User: The target is L-dopachrome isomerase from Protostomia: MPHFRLETNVSKSKVTPEILKKISAAVAKTLGKPESYVVVTIVPDQLMHWDGDDKPCGTATLMSIGSLGVEQNKKHAAVLYPLLKKELGIPDDRLYITFSDQSSSNVGYSGTTFQTILG
The starting design is a 72-residue minibinder: SAEEIERQHELLQGLLKDREGNYRQYLRRYKRVSSRRIKKILADMLKELEAQMVDFRAEVAEWAAAVAAANS

This is the structural model for those sequences.
């Protein structure tokens, strides 16, 4: 049910399966969700503009069914920003993470919605 | 620094508490669902969360020891 999607000007050559695994584990850990239900998407090599230069930057969405909120999102940021800086070189002041809280009825899976599974 | 170690320990304690809350929510759903297929999906989720909590509790204990060492 969680989906982390990052669009970045960082080169595809720097995005490895090992990095995707690390992000997947961190997402599962910070949201408290089973990791087998986490999807990570990185879209590298994007033409992006941030403050008039080509330094590493990105925009991301963390979608989840619950486990998001005012205080919880601060914990998620404390986990994700250092990881993305370490693994992809994206400075924490050049990355937006949008936290997208969805009801279980708004996320489809296995021919139905998570409302059927999770209530 | 000792402050950074304490901050990391507090962060991980909060994440563990949130995970335990999610586990209880899934367990309540599991106990009330009558569909055998949905019960199996929830059972697999619960098993995965249990395994992750074992590792996570060990990590939190390591940070608690680091806090104690930093403050001794």
């Amino acid at each position: 049910m969680p989906h982390f999607r990052l669009e970045t000007n960082v080169s595809k050559s720097k995005v490895t399966p090992e990095i995707l695994k690390k992000i997947s584990a961190a997402v599962a850990k910070t949201l408290g969700k089973p990791e087998s239900y986490v999807v990570v998407t990185i879209v590298p090599d994007q033409l992006m503009h941030w403050d008039g230069d080509d330094k590493p930057c990105g925009t991301a969405t963390l979608m989840s069914i619950g486990s998001l909120g005012v205080e919880q999102n601060k914990k998620h940021a404390a986990v994700l920003y250092p990881l993305l800086k370490k693994e992809l070189g994206i400075p924490d002041d050049r990355l937006y993470i949008t936290f997208s809280d969805q009801s279980s009825s708004n996320v489809g899976y296995s021919g139905t919605t998570f409302q059927t599974i999770l209530g | 620094s000792a402050e950074e170690i304490e901050r990391q320990h507090e962060l991980l304690q909060g994440l563990l508490k949130d995970r335990e809350g999610n586990y209880r929510q899934y367990l309540r759903r599991y106990k009330r669902v009558s569909s055998r297929r949905i019960k199996k999906i929830l059972a697999d989720m619960l098993k995965e969360l249990e395994a992750q909590m074992v590792d996570f509790r060990a990590e939190v204990a390591e940070w608690a020891a680091a806090v104690a060492a930093a403050n001794s």
Where do they meet?

Expert: Two binder helices cover the target's stretch from A28 to Y37, with its G32–P34 loop in the middle. Helix 1 also reaches the target helix bearing K75, and both approach the target's tail, T116 to G119. None of the structures or effects described here comes from experiment; all are model predictions. Edited residues always belong to the binder, and their contact partners to the target.

User: What does L12S/Y26W/M45F/E59K do? On helix 1, L12 grazes target K29, while Y26 touches M1 and L118 and hydrogen-bonds to K33. On helix 2, M45 nestles among M1, P34, Y37 and L118, and E59 forms a salt bridge with K29.

Expert: It is predicted to diminish binding sharply. No reliable placement emerges, so the cause is uncertain. Larger rings may crowd the patch around target M1, and K59 could repel K29.

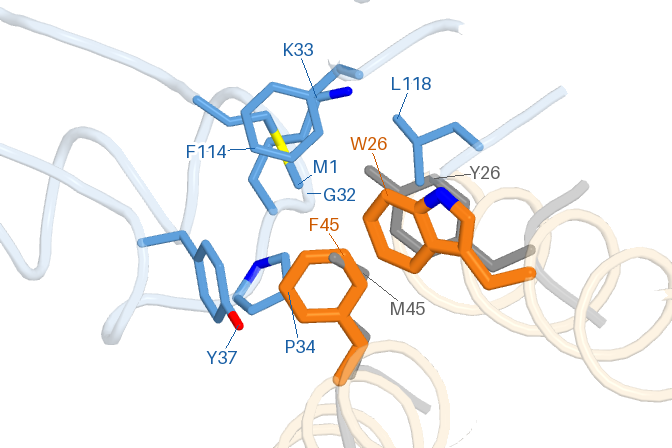
M45F and Y26W near target M1, P34 and L118, with old side chains gray, new ones orange and target residues blue. In every panel, a dashed line is a polar contact in that particular model; only those that persist from model to model count as bonds in the text.

User: And N22H/I38K? N22, on helix 1, hydrogen-bonds to target S67 and the backbone of L31 and G32. I38, on helix 2, rests against T116 and I117.

Expert: The pair is predicted to diminish binding. H22 finds no lasting partner, K38 keeps only I117, and the binder shifts. Asparagine's compact amide may fit that loop in a way histidine cannot.

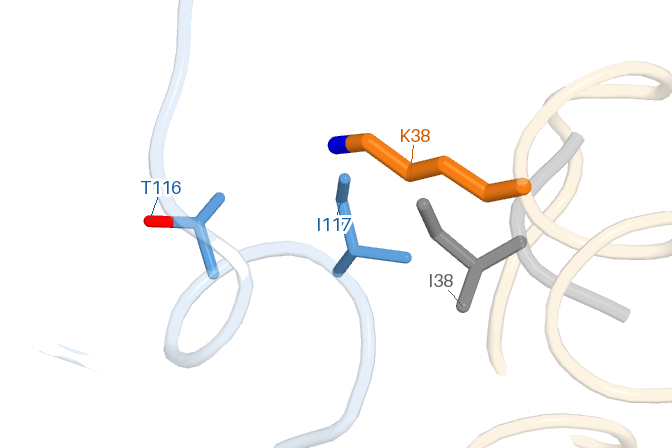
I38K beside target T116 and I117.

User: What about R29S/F56Y? Binder R29, on helix 1, bonds to the backbone of T116 and I117 and touches L118 and G119. F56, on helix 2, leans on target K29.

Expert: Binding is predicted to diminish. S29 reaches only L118, while Y56 still meets K29. Binder L15 also loses T30 and M45 loses L118, so a looser fit may be responsible.

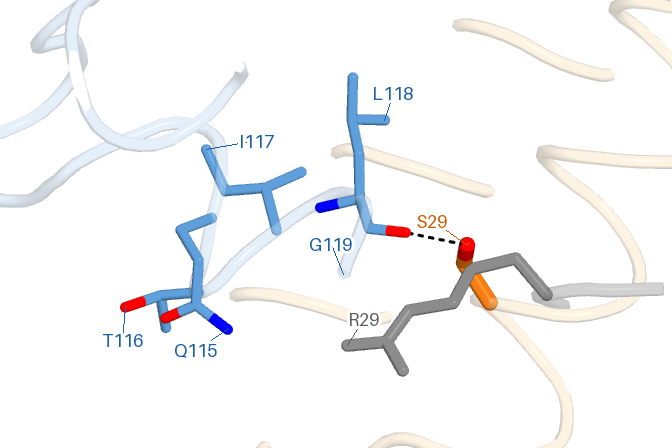
R29S beside the target's tail, Q115 to G119.

User: How does L11M/R19K fare? Both are on helix 1, where L11 contacts target K75 and A78, and R19 touches G32 and bonds to A28's backbone.

Expert: This variant is predicted to diminish binding. M11 has no stable contact, K19 keeps only G32, and binder D18 loses its salt bridge to K75. A weaker hold on the K75 helix is a plausible cause.

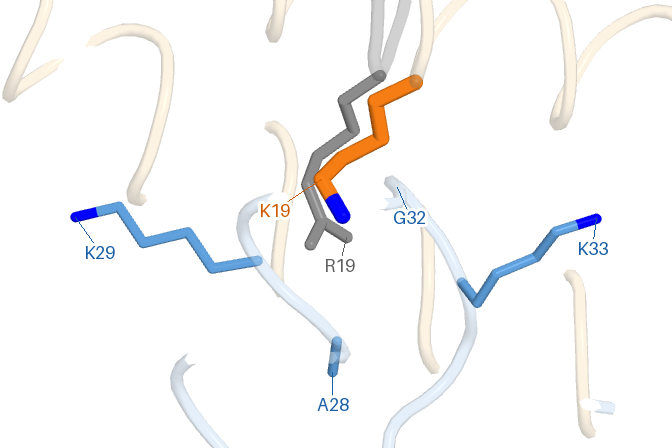
R19K near target A28 and G32.

User: What happens with R37K/E59R? Binder R37, on helix 2, hydrogen-bonds to target S110, and E59 pairs with K29.

Expert: They are predicted to diminish binding greatly. K37 still bonds to S110, but R59 puts a positive charge next to target K29. Trading attraction for repulsion is the likeliest explanation.

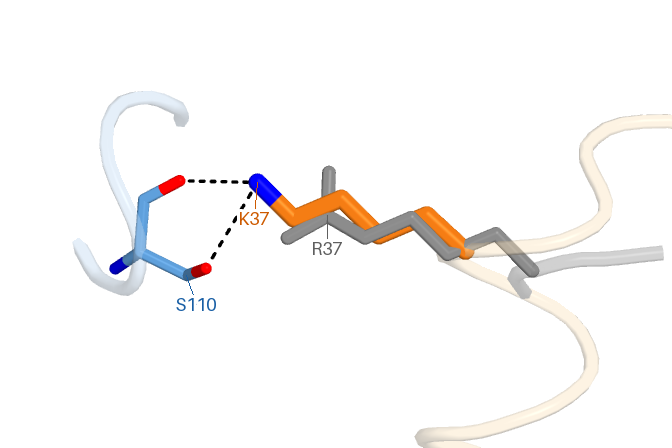
R37K beside target S110.

User: And L15F/E48Q/L49G/E59I? L15, on helix 1, touches target T30 and K75. On helix 2, E48 touches P34 and bonds to the backbone of E35 and S36 and to the S36 side chain. L49 covers K33 and P34, and E59 pairs with K29.

Expert: Together they are predicted to diminish binding steeply. F15 moves to E71 and Q72, and Q48 keeps most of its bonding, but G49 and I59 lose their partners. Uncovering the loop and removing the salt bridge probably both cost something.

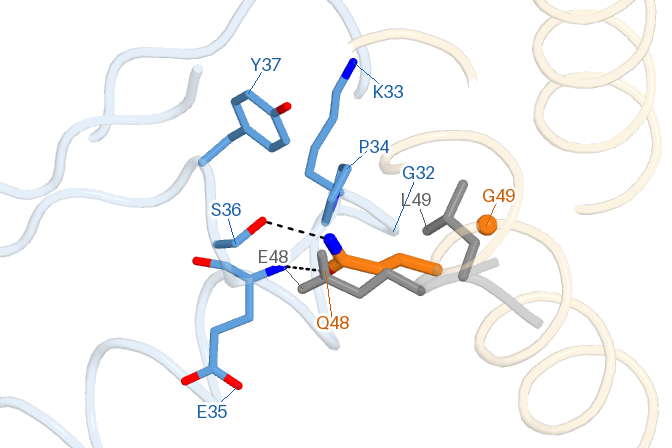
E48Q and L49G along target G32 to Y37.

User: What of Y26I/R37E? Y26 meets target M1, L118 and K33, and R37 bonds to S110.

Expert: This pair is predicted to boost binding and becomes the current lead. Neither new residue makes a lasting contact, so the contacts leave the gain unexplained. Removing positive charge from an arginine- and lysine-rich stretch of the binder might help.

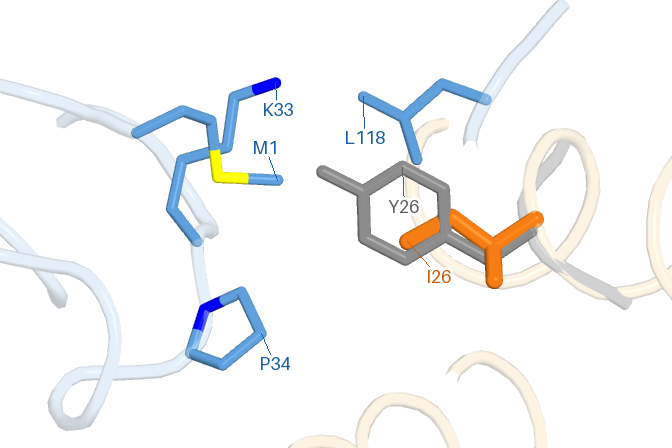
Y26I near target M1, K33, P34 and L118.

User: On that lead, what does L11D/L15D/R29N/L49F do? The leucines touch target K75 and A78, T30 and K75, and K33 and P34, respectively. R29 holds the tail.

Expert: It is predicted to diminish binding severely, leaving no trustworthy arrangement. Aspartate favors helices poorly and cannot replace leucine's nonpolar surface, which may matter even beside target K75.

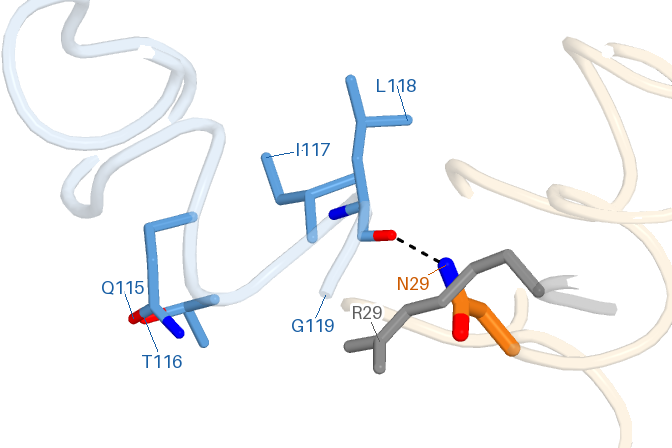
R29N by target Q115 to G119.

User: And R19M/E48D? R19 meets target A28 and G32, and E48 meets P34, E35 and S36.

Expert: These edits are predicted to boost binding and join the current lead. M19 lies against K29 and G32, and D48 keeps P34 and S36 but loses E35. Binder Q52 gains a bond to K33's backbone. Methionine may suit the nonpolar stem of target K29 without bringing a like charge, though neither edit is isolated.

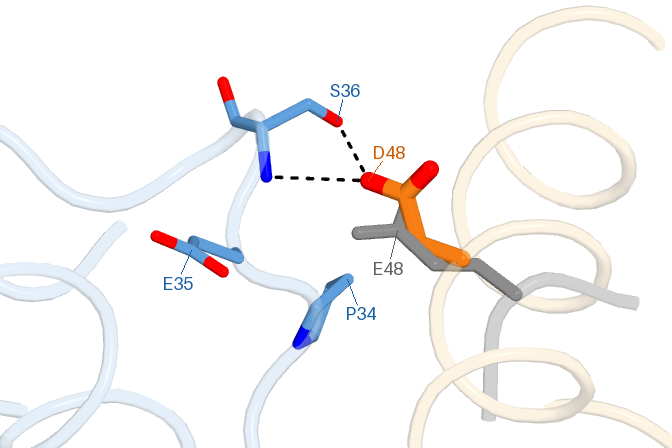
E48D beside target P34, E35 and S36.

User: How about L15I/R29H/D48K/R57E? L15 touches target T30 and K75, R29 holds the tail, D48 meets P34 and S36, and R57, on helix 2, has no regular partner.

Expert: The set is predicted to diminish binding heavily. I15 swaps T30 for K29, H29 reaches only L118, and E57 stays free. K48 still bonds to S36, but a positive charge may suit the start of that target helix poorly.

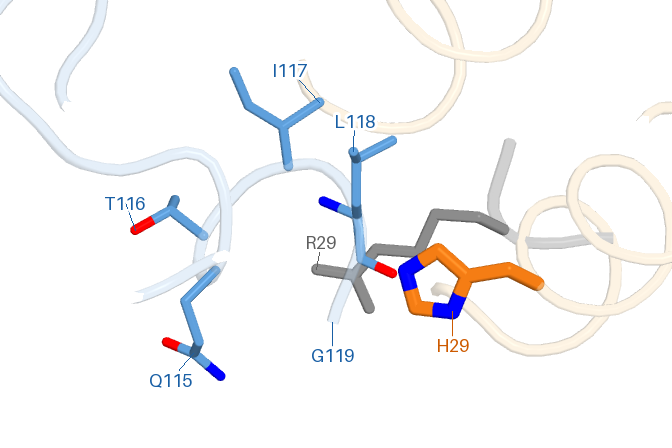
R29H near target T116 to G119.

User: What about I5A/I26Y/D48E/F56L? I5 and I26, on helix 1, lack stable contacts. D48 meets target P34 and S36, and F56 leans on K29.

Expert: This combination is predicted to boost binding and is now the current lead. The restored Y26 touches M1, P34 and L118 and bonds to K33, and the longer E48 regains E35's backbone. L56 keeps K29, while A5 stays free. The recovered contacts plausibly help, so the earlier gains may have come from R37E and R19M.

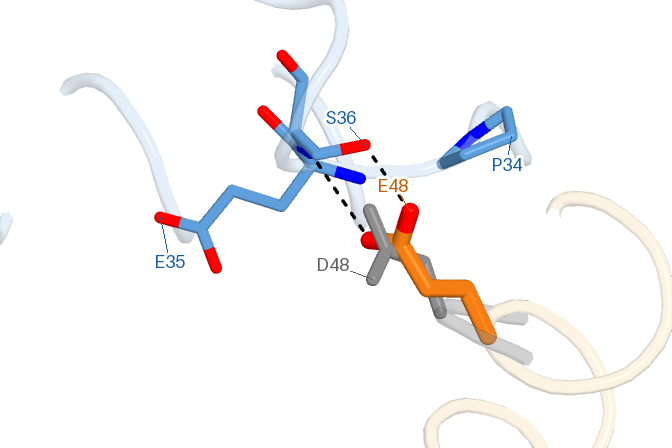
D48E by target P34, E35 and S36.

User: Then A5L/N22D/Y26I/E48N? A5 is free, N22 bonds to target L31, G32 and S67, Y26 spans M1, K33, P34 and L118, and E48 holds P34 to S36.

Expert: Binding is predicted to diminish markedly. L5 and I26 have no partners, and N48 keeps its hydrogen bonds. D22 pairs with K33 but gives up the old bonds, and binder L15 and D18 lose K75. Since I26 has appeared in a lead, suspicion falls more on D22: a carboxylate cannot donate hydrogen bonds to backbone carbonyls.

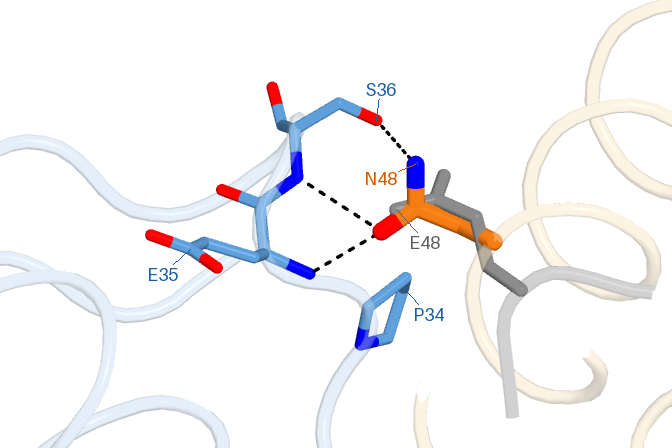
E48N near target P34, E35 and S36.

User: And D18E/I38L/I41H/L49I? D18, on helix 1, pairs with target K75. On helix 2, I38 touches I117, I41 skims Y37 and I117, and L49 covers K33 and P34.

Expert: They are predicted to diminish binding. E18 turns to Q72, L38 adds T116, H41 remains marginal, and I49 keeps only P34. The lost salt bridge and thinner loop coverage are the likely costs.

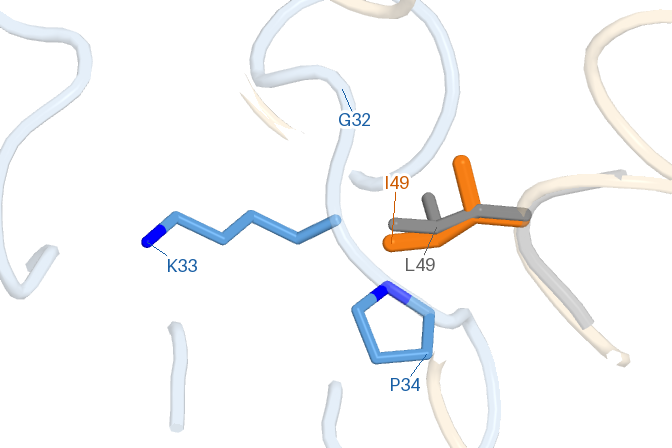
L49I over target G32, K33 and P34.

User: What does R29N/I38S do? Both old residues contact the target's tail, R29 from T116 to G119 and I38 at I117.

Expert: It is predicted to leave binding about the same, so the current lead stays. N29 bonds to L118's backbone and S38 to I117's. The tail apparently accepts smaller polar partners, perhaps because the new bonds offset the lost ones.

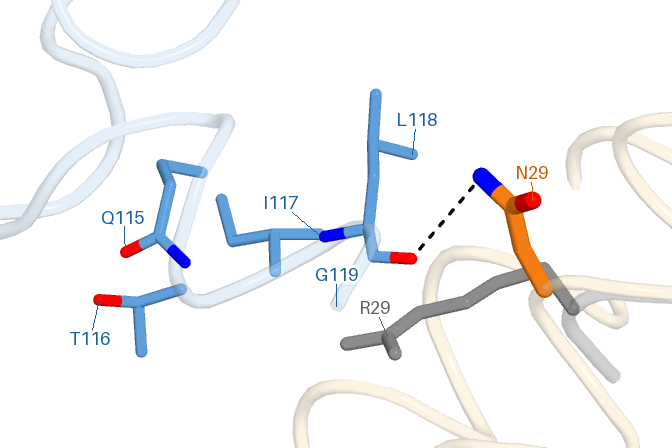
R29N alongside target I117 and L118.

User: How does M19A/I41V/L42V/L49F fare? M19 touches target K29 and G32, I41 skims Y37 and I117, L42 on helix 2 meets I117, and L49 covers K33 and P34.

Expert: The variant is predicted to diminish binding. A19, V41 and V42 only graze the target, and F49 shifts to G32 and K33, leaving P34. The shorter side chains probably bury less nonpolar surface.

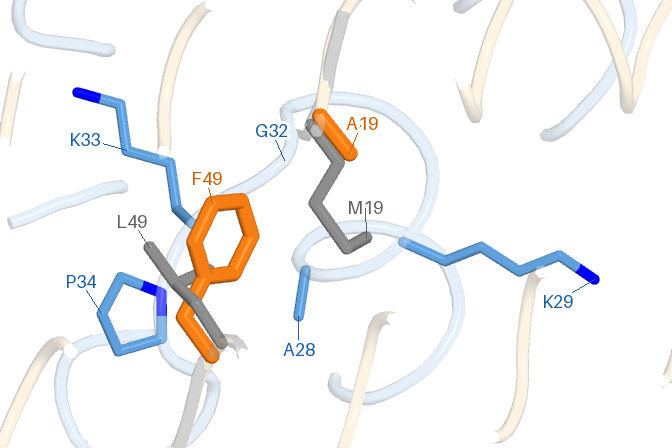
L49F and M19A around target K29 and G32 to P34.

User: And L12I/L15F/Y26S/E59A? L12 grazes target K29, L15 touches T30 and K75, Y26 spans M1, K33, P34 and L118, and E59 pairs with K29.

Expert: These are predicted to diminish binding substantially. I12, S26 and A59 lack lasting contacts. F15 meets K29, T30 and V79, while binder L11 loses K75 and A78. The ring may displace helix 1, compounding the loss of the salt bridge.

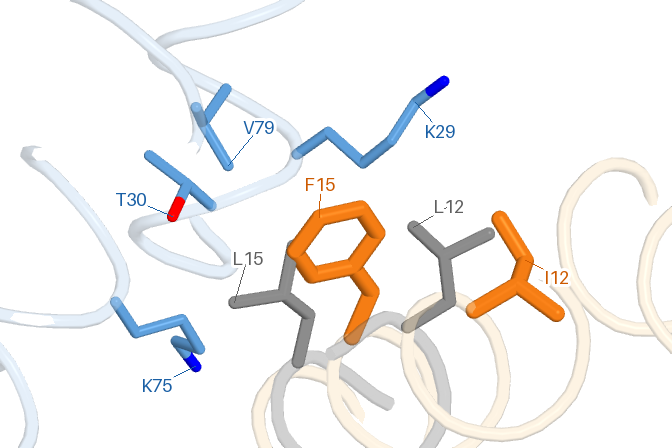
L15F and L12I near target K29, T30, K75 and V79.

User: What about I38L/Q52S? I38 touches target I117, and Q52, on helix 2, bonds to the backbone of K33 and E35.

Expert: Binding is predicted to stay roughly level, and the edits are not kept. L38 touches T116 and I117, while S52 loses its hold. Either Q52's bonds matter little or L38 compensates.

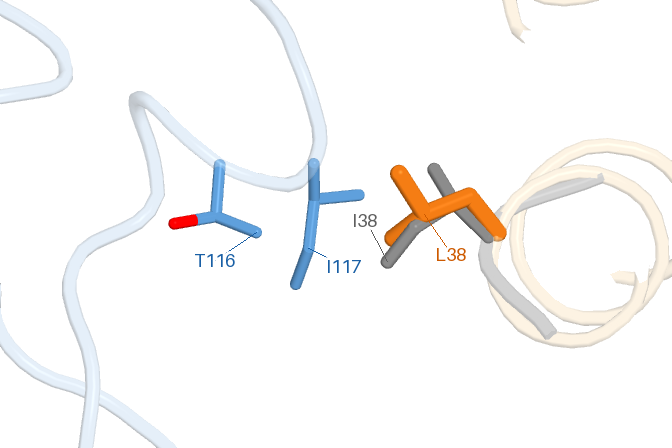
I38L beside target T116 and I117.

User: And L11F/M45L/E48G/L56P? L11 touches target K75 and A78, M45 sits among M1, P34, Y37 and L118, E48 holds P34 to S36, and L56 meets K29.

Expert: The set is predicted to diminish binding drastically. F11 keeps only K75, L45 loses M1 and L118, G48 makes no hydrogen bonds, and P56 leaves K29. Glycine and proline probably also destabilize helix 2.

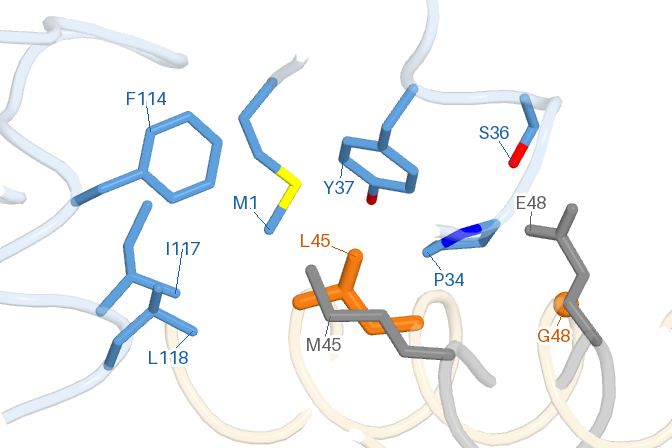
M45L and E48G near target M1, P34, S36, Y37 and L118.

User: What does L12F/E48Q do? L12 grazes target K29, and E48 touches P34 and bonds to E35 and S36.

Expert: It is predicted to leave binding essentially unchanged, so the current lead stands. F12 still only brushes K29, and Q48 keeps P34 and its bonds to S36. Hydrogen bonding may count for more than negative charge at position 48.

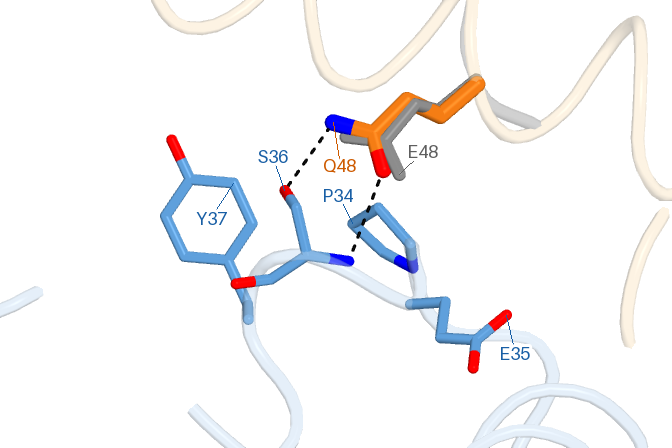
E48Q along target P34 to Y37.

User: Which design comes out best, and what does this target want?

Expert: The best is the current lead, which differs from the start by I5A/R19M/R37E/F56L. It is predicted to boost binding greatly over the start, with a confidently modelled interface.
Its sequence is: SAEEAERQHELLQGLLKDMEGNYRQYLRRYKRVSSREIKKILADMLKELEAQMVDLRAEVAEWAAAVAAANS

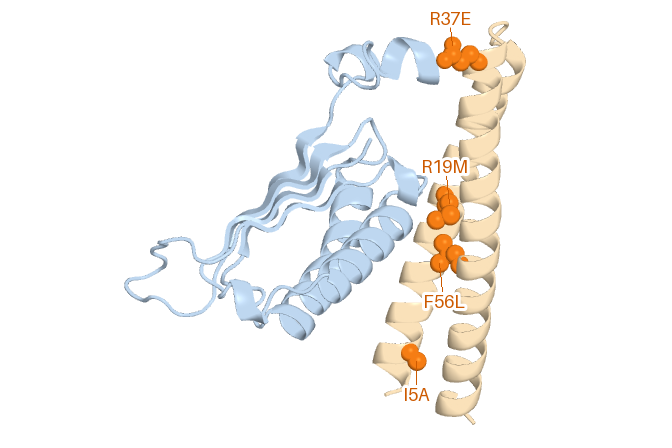
The final complex, with the target pale blue, the binder pale orange and side chains that differ from the start as orange spheres.

Because edits come in groups, single-position preferences are inferences. The predictions favor nonpolar cover around the target's central loop, from binder M19, M45 and L49, with Y26 adding a ring and a hydrogen bond, although isoleucine there can be tolerated. They favor an amide at 22 for the loop backbone and a hydrogen-bond acceptor at 48, preferably glutamate, for target S36.

On the flanks, they favor leucines at 11 and 15, L56 against target K29, and the acids D18 and E59 paired with K75 and K29. Binder positions 12, 29, 38 and 52 look more forgiving, and glutamate at 37 appears acceptable without any contact.

The predictions argue against replacing E59, especially with a positive residue, and against large rings at 11, 15, 45 or 49, aspartates in place of the leucines, and glycine or proline within helix 2.